A binder for proteinase inhibitor I13 from Eucalypteae must grip a site made mostly of loop, where charged side chains, nonpolar groups and exposed backbone lie side by side. The chemical problem is to cover the nonpolar surface while leaving the polar groups with partners, whether protein or water. The structures and binding effects described here are plausible, but all are computed and none is measured.

The target sequence is: MGDITKHPYPPCYNGRLCDSRECCFDSKDRVRVEWPELVGQNGEKAKAVIEKDNAYVTVILIRVKKEIGFTDFCCNRVYVWIDEKGNVFQMPLVG

The starting minibinder, 63 residues long, is: GIYRITIYYKENGILKSAIYFYDPEDDDFEEVIDFIKKQFGVKEIKKIEDNSPYSDEYIRLIN

Predicted structure:
């Protein structure tokens, strides 16, 4: 039980009742929550772009066919699913 | 193409879900199930839902 196995993502935002991207951020924050233009681009570069565009999130690079992603909604997480070549497989989204 | 599946499982009595991607032309579905069970250990997989077009046989209850 005291295993310090790190979760593949930072802790979800606690203390807020958010289950949507629109709930996660005040409109005045002016941050992005989706990145359709990054599909097909290098995953490490996408991580840098995303974390610059939204200072509240941490990108977790996660490999198709190799890893399992969780579906709990998490305001401070962006999964960047990458293919075998390290390129973004699907549109990155907060959650 | 690549299929996306949703896995429903119990952990400490709480129903949770997860996403996995696989290629049915490269991987046998049973091999995928075995891989998923290994990742979850002895966790109780309750249902696996195939969200790909044209698949209507994907639900299995595992206790």
């Amino acid at each position: 039980m005291g295993d310090i196995t790190k979760h593949p993502y930072p802790p979800c935002y606690n203390g807020r009742l958010c289950d949507s991207r629109e709930c996660c951020f005040d409109s005045k924050d002016r941050v992005r929550v989706e990145w359709p233009e990054l599909v097909g681009q290098n995953g490490e570069k996408a991580k840098a772009v995303i974390e610059k565009d939204n200072a509240y999130v941490t990108v977790i690079l996660i490999r198709v066919k190799k890893e399992i992603g969780f579906t709990d909604f998490c305001c401070n997480r962006v999964y960047v699913w990458i293919d075998e070549k390290g390129n973004v497989f699907q549109m990155p989204l907060v959650g | 193409g690549i299929y996306r599946i949703t896995i429903y499982y119990k952990e400490n009595g709480i129903l949770k879900s997860a996403i996995y991607f696989y290629d049915p032309e490269d991987d046998d579905f049973e091999e995928v199930i075995d891989f998923i069970k290994k990742q979850f250990g002895v966790k109780e997989i309750k249902k696996i839902e195939d969200n790909s077009p044209y698949s209507d046989e994907y639900i299995r209850l595992i206790n």

The binder's second strand pairs with the target backbone at Lys65, Gly69 and Thr71. Its side chains meet target Val64, Ile68, Phe70, Trp81 and Phe89, while the binder's first helix also rests against Ile68. All mutations are in the binder, and residues numbered 64 or above belong to the target. Each variant is compared with the parent sequence, the best design so far, and its mutations are discarded unless stated otherwise.

## Variant 1: positions 2 and 9

Changing isoleucine 2 to valine and tyrosine 9 to tryptophan is expected to reduce affinity. In the parent, loop residue Ile2 lies against target Phe89, and Tyr9, in the first strand, grazes Phe70. Valine may fall short, or tryptophan may be too bulky, but the variant cannot be placed reliably enough to tell.

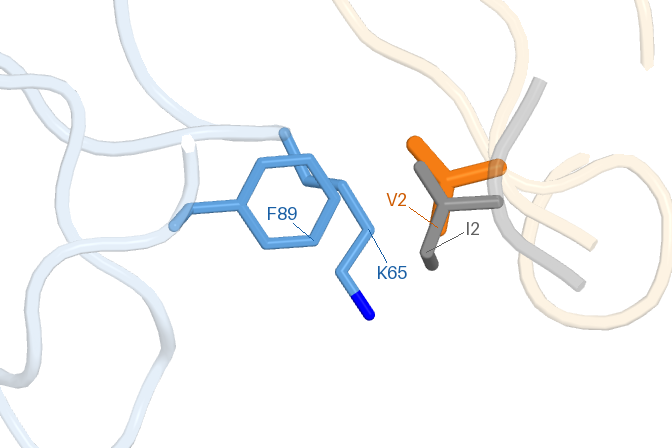
Isoleucine 2 to valine near target Lys65 and Phe89, with the old side chain gray, the new one orange and target residues blue. Dashes in these pictures mark polar contacts in a single prediction; only those that persist from model to model count as bonds in the text.

## Variant 2: positions 17 and 20

Serine 17 to methionine with tyrosine 20 to glutamate is predicted to be strongly deleterious. Both sit in the pairing strand: Ser17 hydrogen-bonds to target Thr71, while Tyr20 covers Lys65, Glu67 and Ile68 and hydrogen-bonds to the Lys65 backbone. No dependable complex emerges. Losing a hydroxyl at 17 and exchanging a ring for a charge at 20 could both contribute.

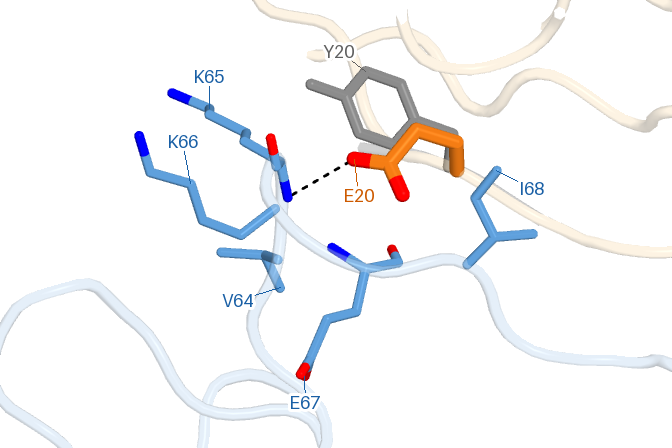
Tyrosine 20 to glutamate beside target Val64 through Ile68.

## Variant 3: positions 20 and 36

With tyrosine 20 to lysine and isoleucine 36 to tyrosine, the binder is less likely to bind, by the model. Its placement is uncertain. A flexible, positive lysine is probably a poor substitute for the flat ring on the target loop, although enlarging helix residue Ile36, which only brushes Ile68, may also matter.

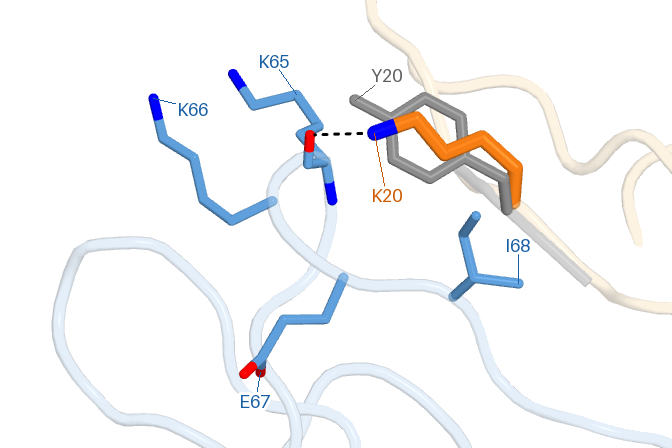
Tyrosine 20 to lysine beside target Lys65 through Ile68.

## Variant 4: positions 17 and 19

Mutating serine 17 to arginine and isoleucine 19 to methionine is computed to be highly unfavorable. Parent Ile19 pairs with the Gly69 backbone and touches target Thr71 and Trp81. The new contacts are unresolved, but two long, flexible side chains may support strand pairing less well than the compact originals.

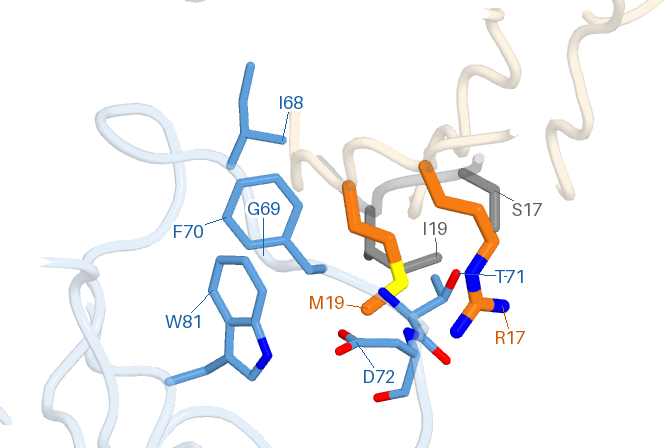
Serine 17 to arginine and isoleucine 19 to methionine, overlaid on the parent complex near target Gly69, Thr71 and Trp81.

## Variant 5: positions 9 and 21

A large loss of affinity is expected from tyrosine 9 to isoleucine with phenylalanine 21 to threonine. Phe21, in the pairing strand, bonds to the Lys65 backbone and sets its ring against target Val64, Trp81 and Phe89. Threonine is probably too small and polar for this patch, though the variant has no settled position and also loses the ring at 9.

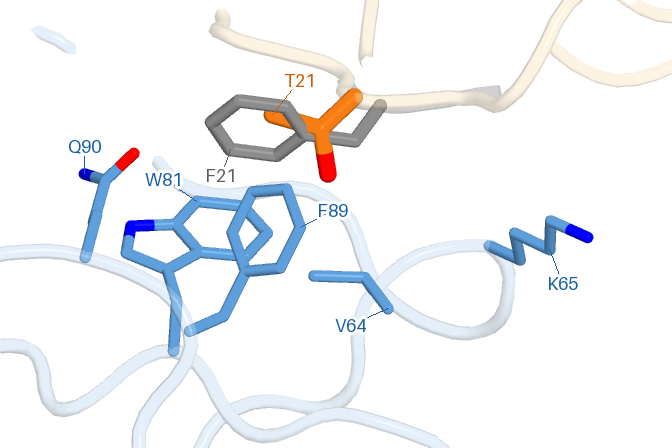
Phenylalanine 21 to threonine among target Val64, Trp81 and Phe89.

## Variant 6: positions 18 and 23

Alanine 18 to threonine, together with aspartate 23 to valine, is predicted to be severely deleterious. Ala18 presses its methyl group from the pairing strand against target Phe70, and loop residue Asp23 lies at the fringe of Lys65. The complex becomes ill-defined, perhaps through crowding at 18 or the loss of a negative charge near the lysine.

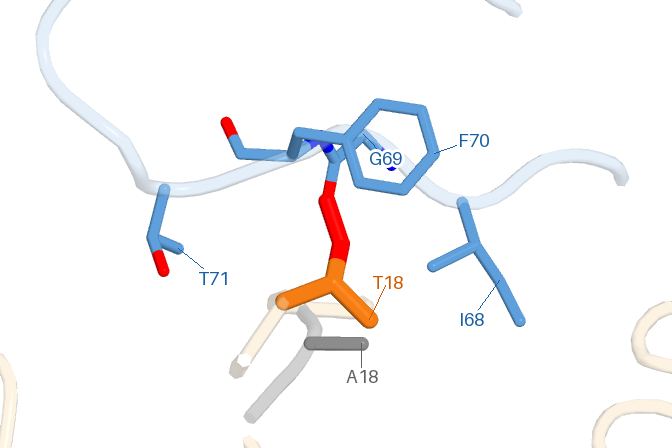
Alanine 18 to threonine beside target Ile68 through Thr71.

## Variant 7: positions 20 and 40

The combination of tyrosine 20 to aspartate and phenylalanine 40 to serine is computed to be unfavorable. Both parent rings, from strand and helix respectively, touch target Ile68. Small polar replacements would presumably leave it poorly covered, although no trustworthy arrangement is available to confirm this.

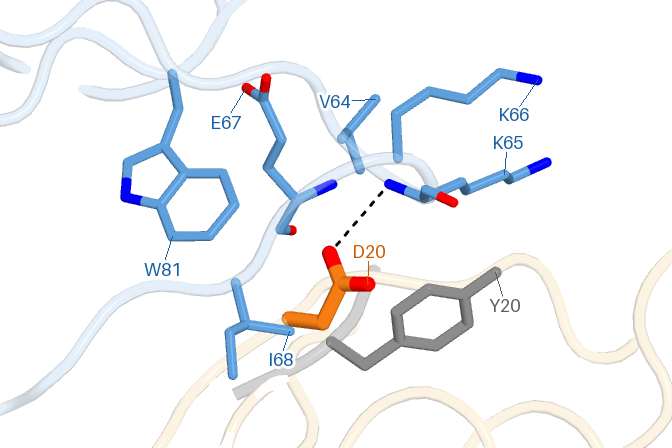
Tyrosine 20 to aspartate near target Lys65, Glu67 and Ile68.

## Variant 8: positions 7 and 18

Changing isoleucine 7 to tyrosine and alanine 18 to isoleucine makes the binder much less likely to bind, by the model. The docking is uncertain. Ile7, in the first strand, has no persistent target contact, but tyrosine could disturb the fold; extra bulk at 18, facing Phe70, could hold the paired backbones apart.

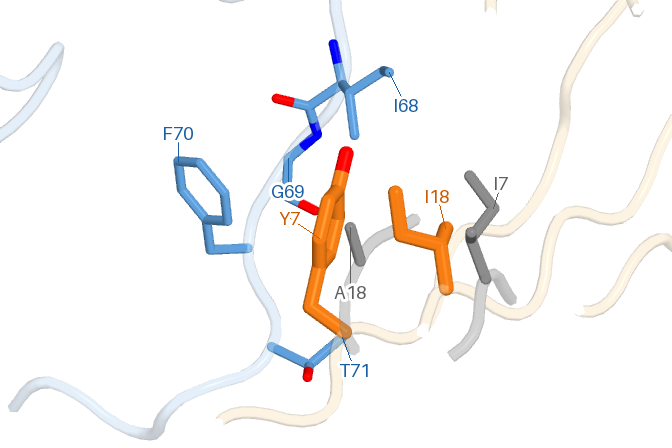
Isoleucine 7 to tyrosine and alanine 18 to isoleucine, overlaid on the parent complex near target Ile68 and Phe70.

## Variant 9: positions 17 and 56

Serine 17 to threonine with aspartate 56 to asparagine is expected to enhance affinity. Thr17 retains serine's hydrogen bonds to target Thr71, and binder Ile7 now reaches Ile68. Unlike methionine or arginine, threonine keeps a short hydroxyl-bearing side chain, and its branching may steady the strand. Loop position 56 makes no lasting target contact, yet an indirect contribution is possible. Both mutations enter the parent sequence.

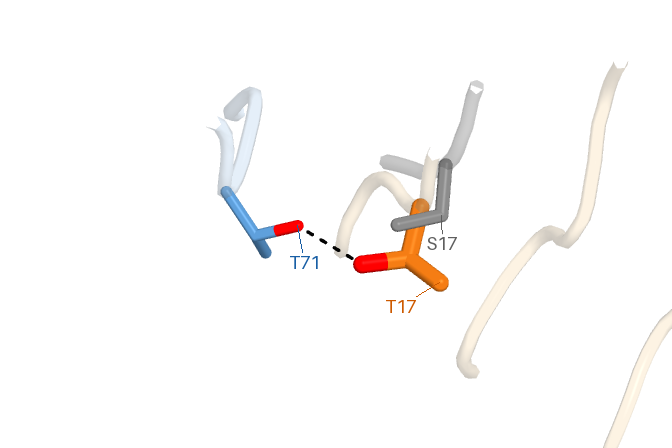
Serine 17 to threonine beside target Thr71.

## Variant 10: positions 18 and 35

The model rates alanine 18 to serine with phenylalanine 35 to tyrosine as highly unfavorable. Each adds a hydroxyl at a nonpolar contact, Ala18 with target Phe70 and helix residue Phe35 with Ile68. Burying unpartnered hydroxyls may be costly, though the resulting complex is too uncertain to inspect.

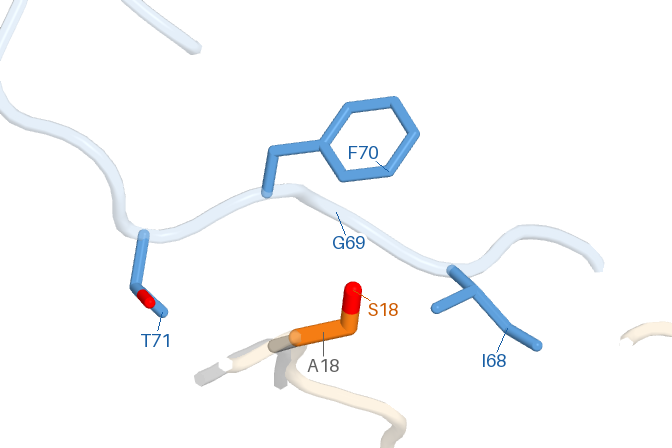
Alanine 18 to serine beside target Ile68 through Thr71.

## Variant 11: positions 20 and 60

Tyrosine 20 to phenylalanine with arginine 60 to isoleucine is predicted to be beneficial. Phe20 gives up the hydrogen bond to the Lys65 backbone but keeps its packing and extends it to target Lys66. With the charged replacements tried earlier, this suggests that the ring matters more than its hydroxyl. Position 60, in the fourth strand, has no sustained target contact, and its share is unknown. Both mutations are carried forward.

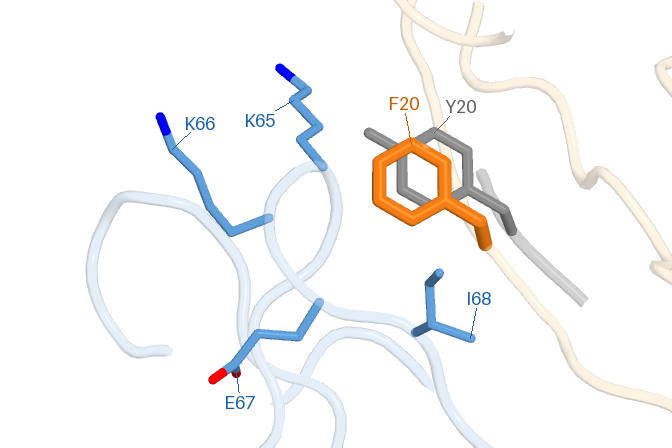
Tyrosine 20 to phenylalanine, with the two binders superimposed beside target Lys65 through Ile68.

## Variant 12: positions 26 and 35

Replacing two residues, aspartate 26 to tyrosine and phenylalanine 35 to leucine, is expected to reduce affinity. Loop residue Asp26 forms a salt bridge with target Lys65, despite lying near the like-charged Glu84; tyrosine merely skims the lysine. Leu35 loses the contact with Ile68. Either loss could outweigh any relief from repulsion.

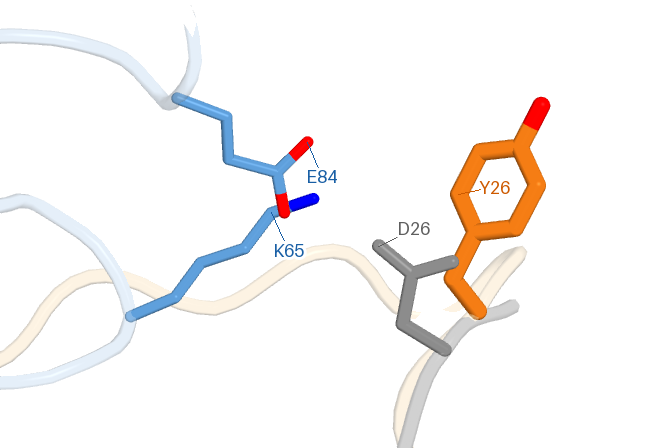
Aspartate 26 to tyrosine near target Lys65 and Glu84.

## Variant 13: positions 9 and 39

Tyrosine 9 to histidine with glutamine 39 to tryptophan is computed to be unfavorable. Tyr9 now lies firmly against target Phe70, whereas the smaller, more polar histidine hardly reaches it. In the helix, Trp39 keeps glutamine's contact with Ile68 and adds Glu67. That added surface may not compensate, or may itself fit poorly.

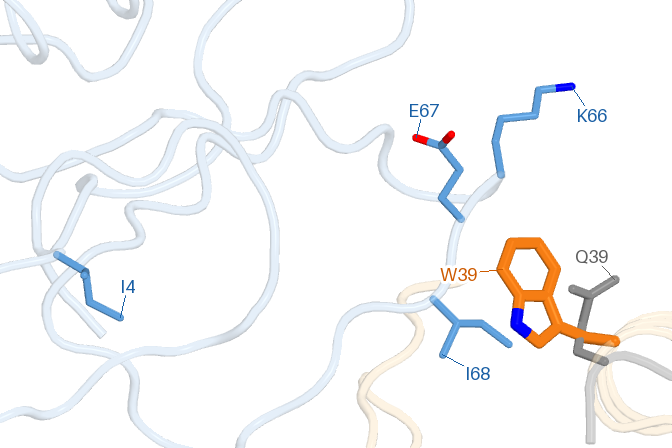
Glutamine 39 to tryptophan near target Lys66, Glu67 and Ile68.

## Variant 14: positions 18 and 23

Alanine 18 to serine, this time with aspartate 23 to threonine, is predicted to be strongly deleterious. Ser18 makes only glancing contact with target Ile68 through Thr71, and binder Tyr9 also loses its packing on Phe70. Thr23 hydrogen-bonds to Lys65 in place of the salt bridge Asp23 makes in this parent. New contacts, from Asp27 to Lys65 and Phe21 to Gln90, evidently do not compensate. Two poor results with serine suggest that position 18 needs a nonpolar group.

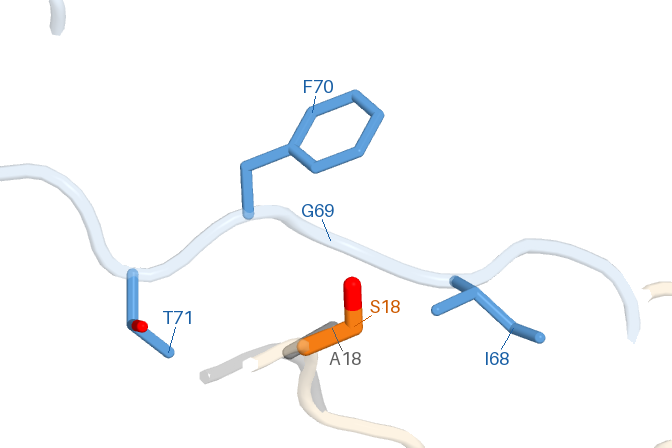
Alanine 18 to serine near target Gly69 and Phe70.

## Variant 15: positions 11 and 21

Affinity is expected to fall sharply with glutamate 11 to leucine and phenylalanine 21 to leucine. No clear binding mode remains. Glu11, in the first strand, has no regular target partner, so suspicion falls on position 21: leucine is nonpolar but lacks the broad face that phenylalanine offers Trp81 and Phe89.

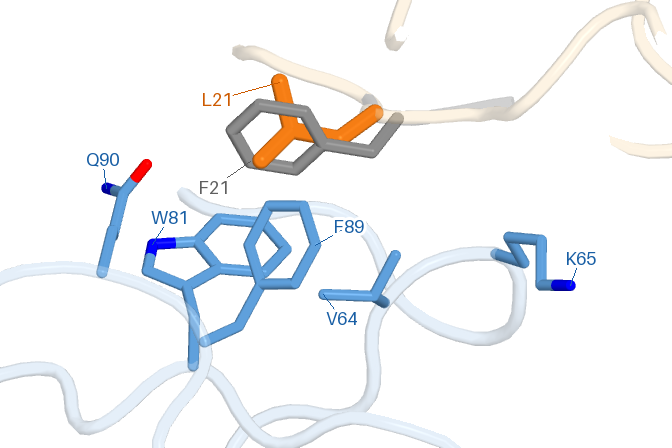
Phenylalanine 21 to leucine among target Val64, Trp81 and Phe89.

## Variant 16: positions 9 and 21

Tyrosine 9 to phenylalanine with phenylalanine 21 to tyrosine is predicted to be neutral. Phe9 still meets target Phe70, and Tyr21 preserves the old contacts while adding a hydrogen bond to Gln90. Both positions appear to accept a six-membered ring with or without a hydroxyl, although opposing effects could cancel. The parent sequence is retained.

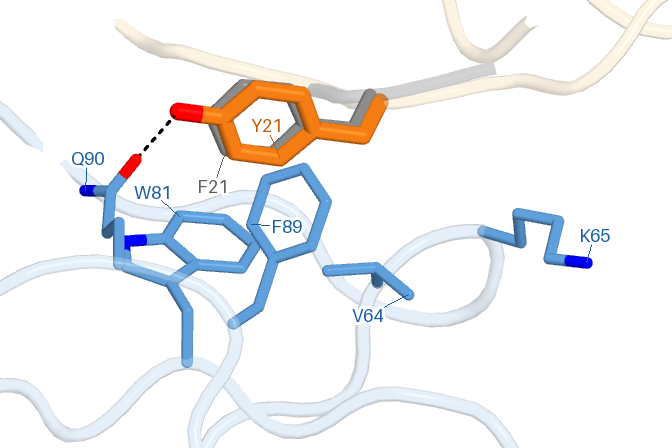
Phenylalanine 21 to tyrosine near target Trp81, Phe89 and Gln90.

## Variant 17: positions 4 and 63

Arginine 4 to proline with asparagine 63 to aspartate is expected to enhance affinity greatly. Neither position, in the first strand and at the C-terminus respectively, holds a target contact before or after. Elsewhere, Ile2 gains target Val64 and Lys65, Ile19 shifts its packing from Thr71 to Gly69, and Asp23 loses its salt bridge. Proline may reshape the N-terminal segment, and the added net negative charge may suit the target's lysines, but the contacts do not readily explain so large a gain. Both mutations are kept.

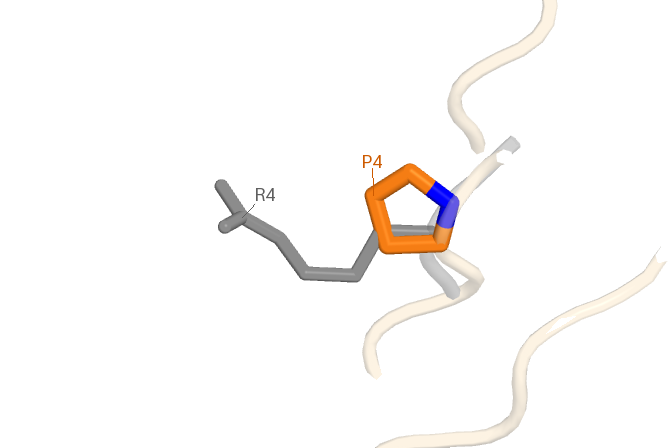
Arginine 4 to proline, with no target residue close enough to be drawn.

## Variant 18: positions 7 and 18

Isoleucine 7 to tyrosine with alanine 18 to glutamine is computed to be very unfavorable. In the parent, Ile7 lightly touches target Ile68 and Ala18 abuts Phe70; the variant has no reliable placement. Every replacement of Ala18 accompanies a large predicted loss, suggesting a tight nonpolar space, although none is tested alone.

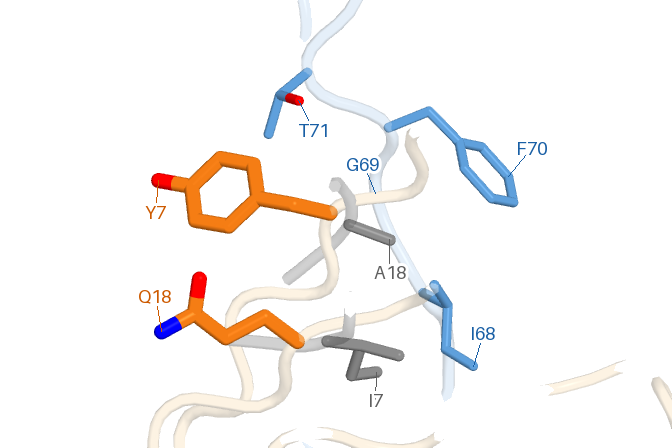
Isoleucine 7 to tyrosine and alanine 18 to glutamine, overlaid on the parent complex near target Ile68 and Phe70.

## What the target asks of a binder

The best design overall is variant 17, with a confidently modelled interface and a predicted affinity far above that of the start. It carries Pro4, Thr17, Phe20, Asn56, Ile60 and Asp63.

Its sequence is: GIYPITIYYKENGILKTAIFFYDPEDDDFEEVIDFIKKQFGVKEIKKIEDNSPYSNEYIILID

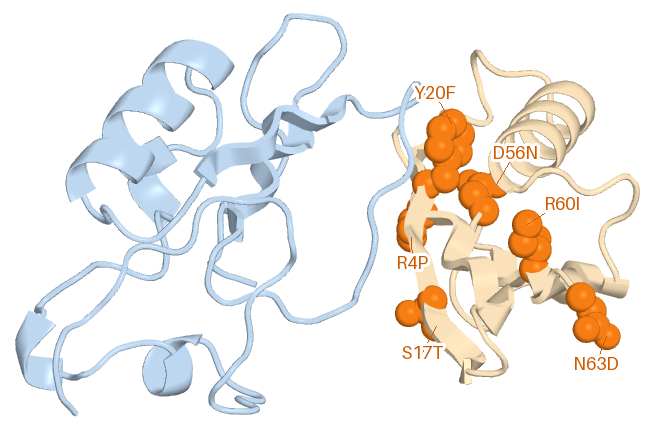
The final complex, with the target pale blue, the binder pale orange and side chains that differ from the start as orange spheres.

The predictions favor a binder whose strand at positions 17 to 21 pairs with the target loop. They favor a short hydroxyl-bearing residue at 17 for Thr71, alanine at 18 against Phe70, and isoleucine at 19 beside Trp81. Position 20 suits phenylalanine lying along Lys65 through Ile68, and 21 suits phenylalanine or tyrosine against Val64, Trp81 and Phe89.

Around this strand, the favored design has Ile2 on Phe89, a six-membered ring at 9 on Phe70, and Phe35, Gln39 and Phe40 around Ile68. Aspartates at 26 and 27 complement target Lys65.

The predictions argue against long side chains at 17, anything larger or more polar than alanine at 18, charge at 20, and nonaromatic residues at 21. Because mutations come in pairs, these preferences are inferences, firmest where several variants agree.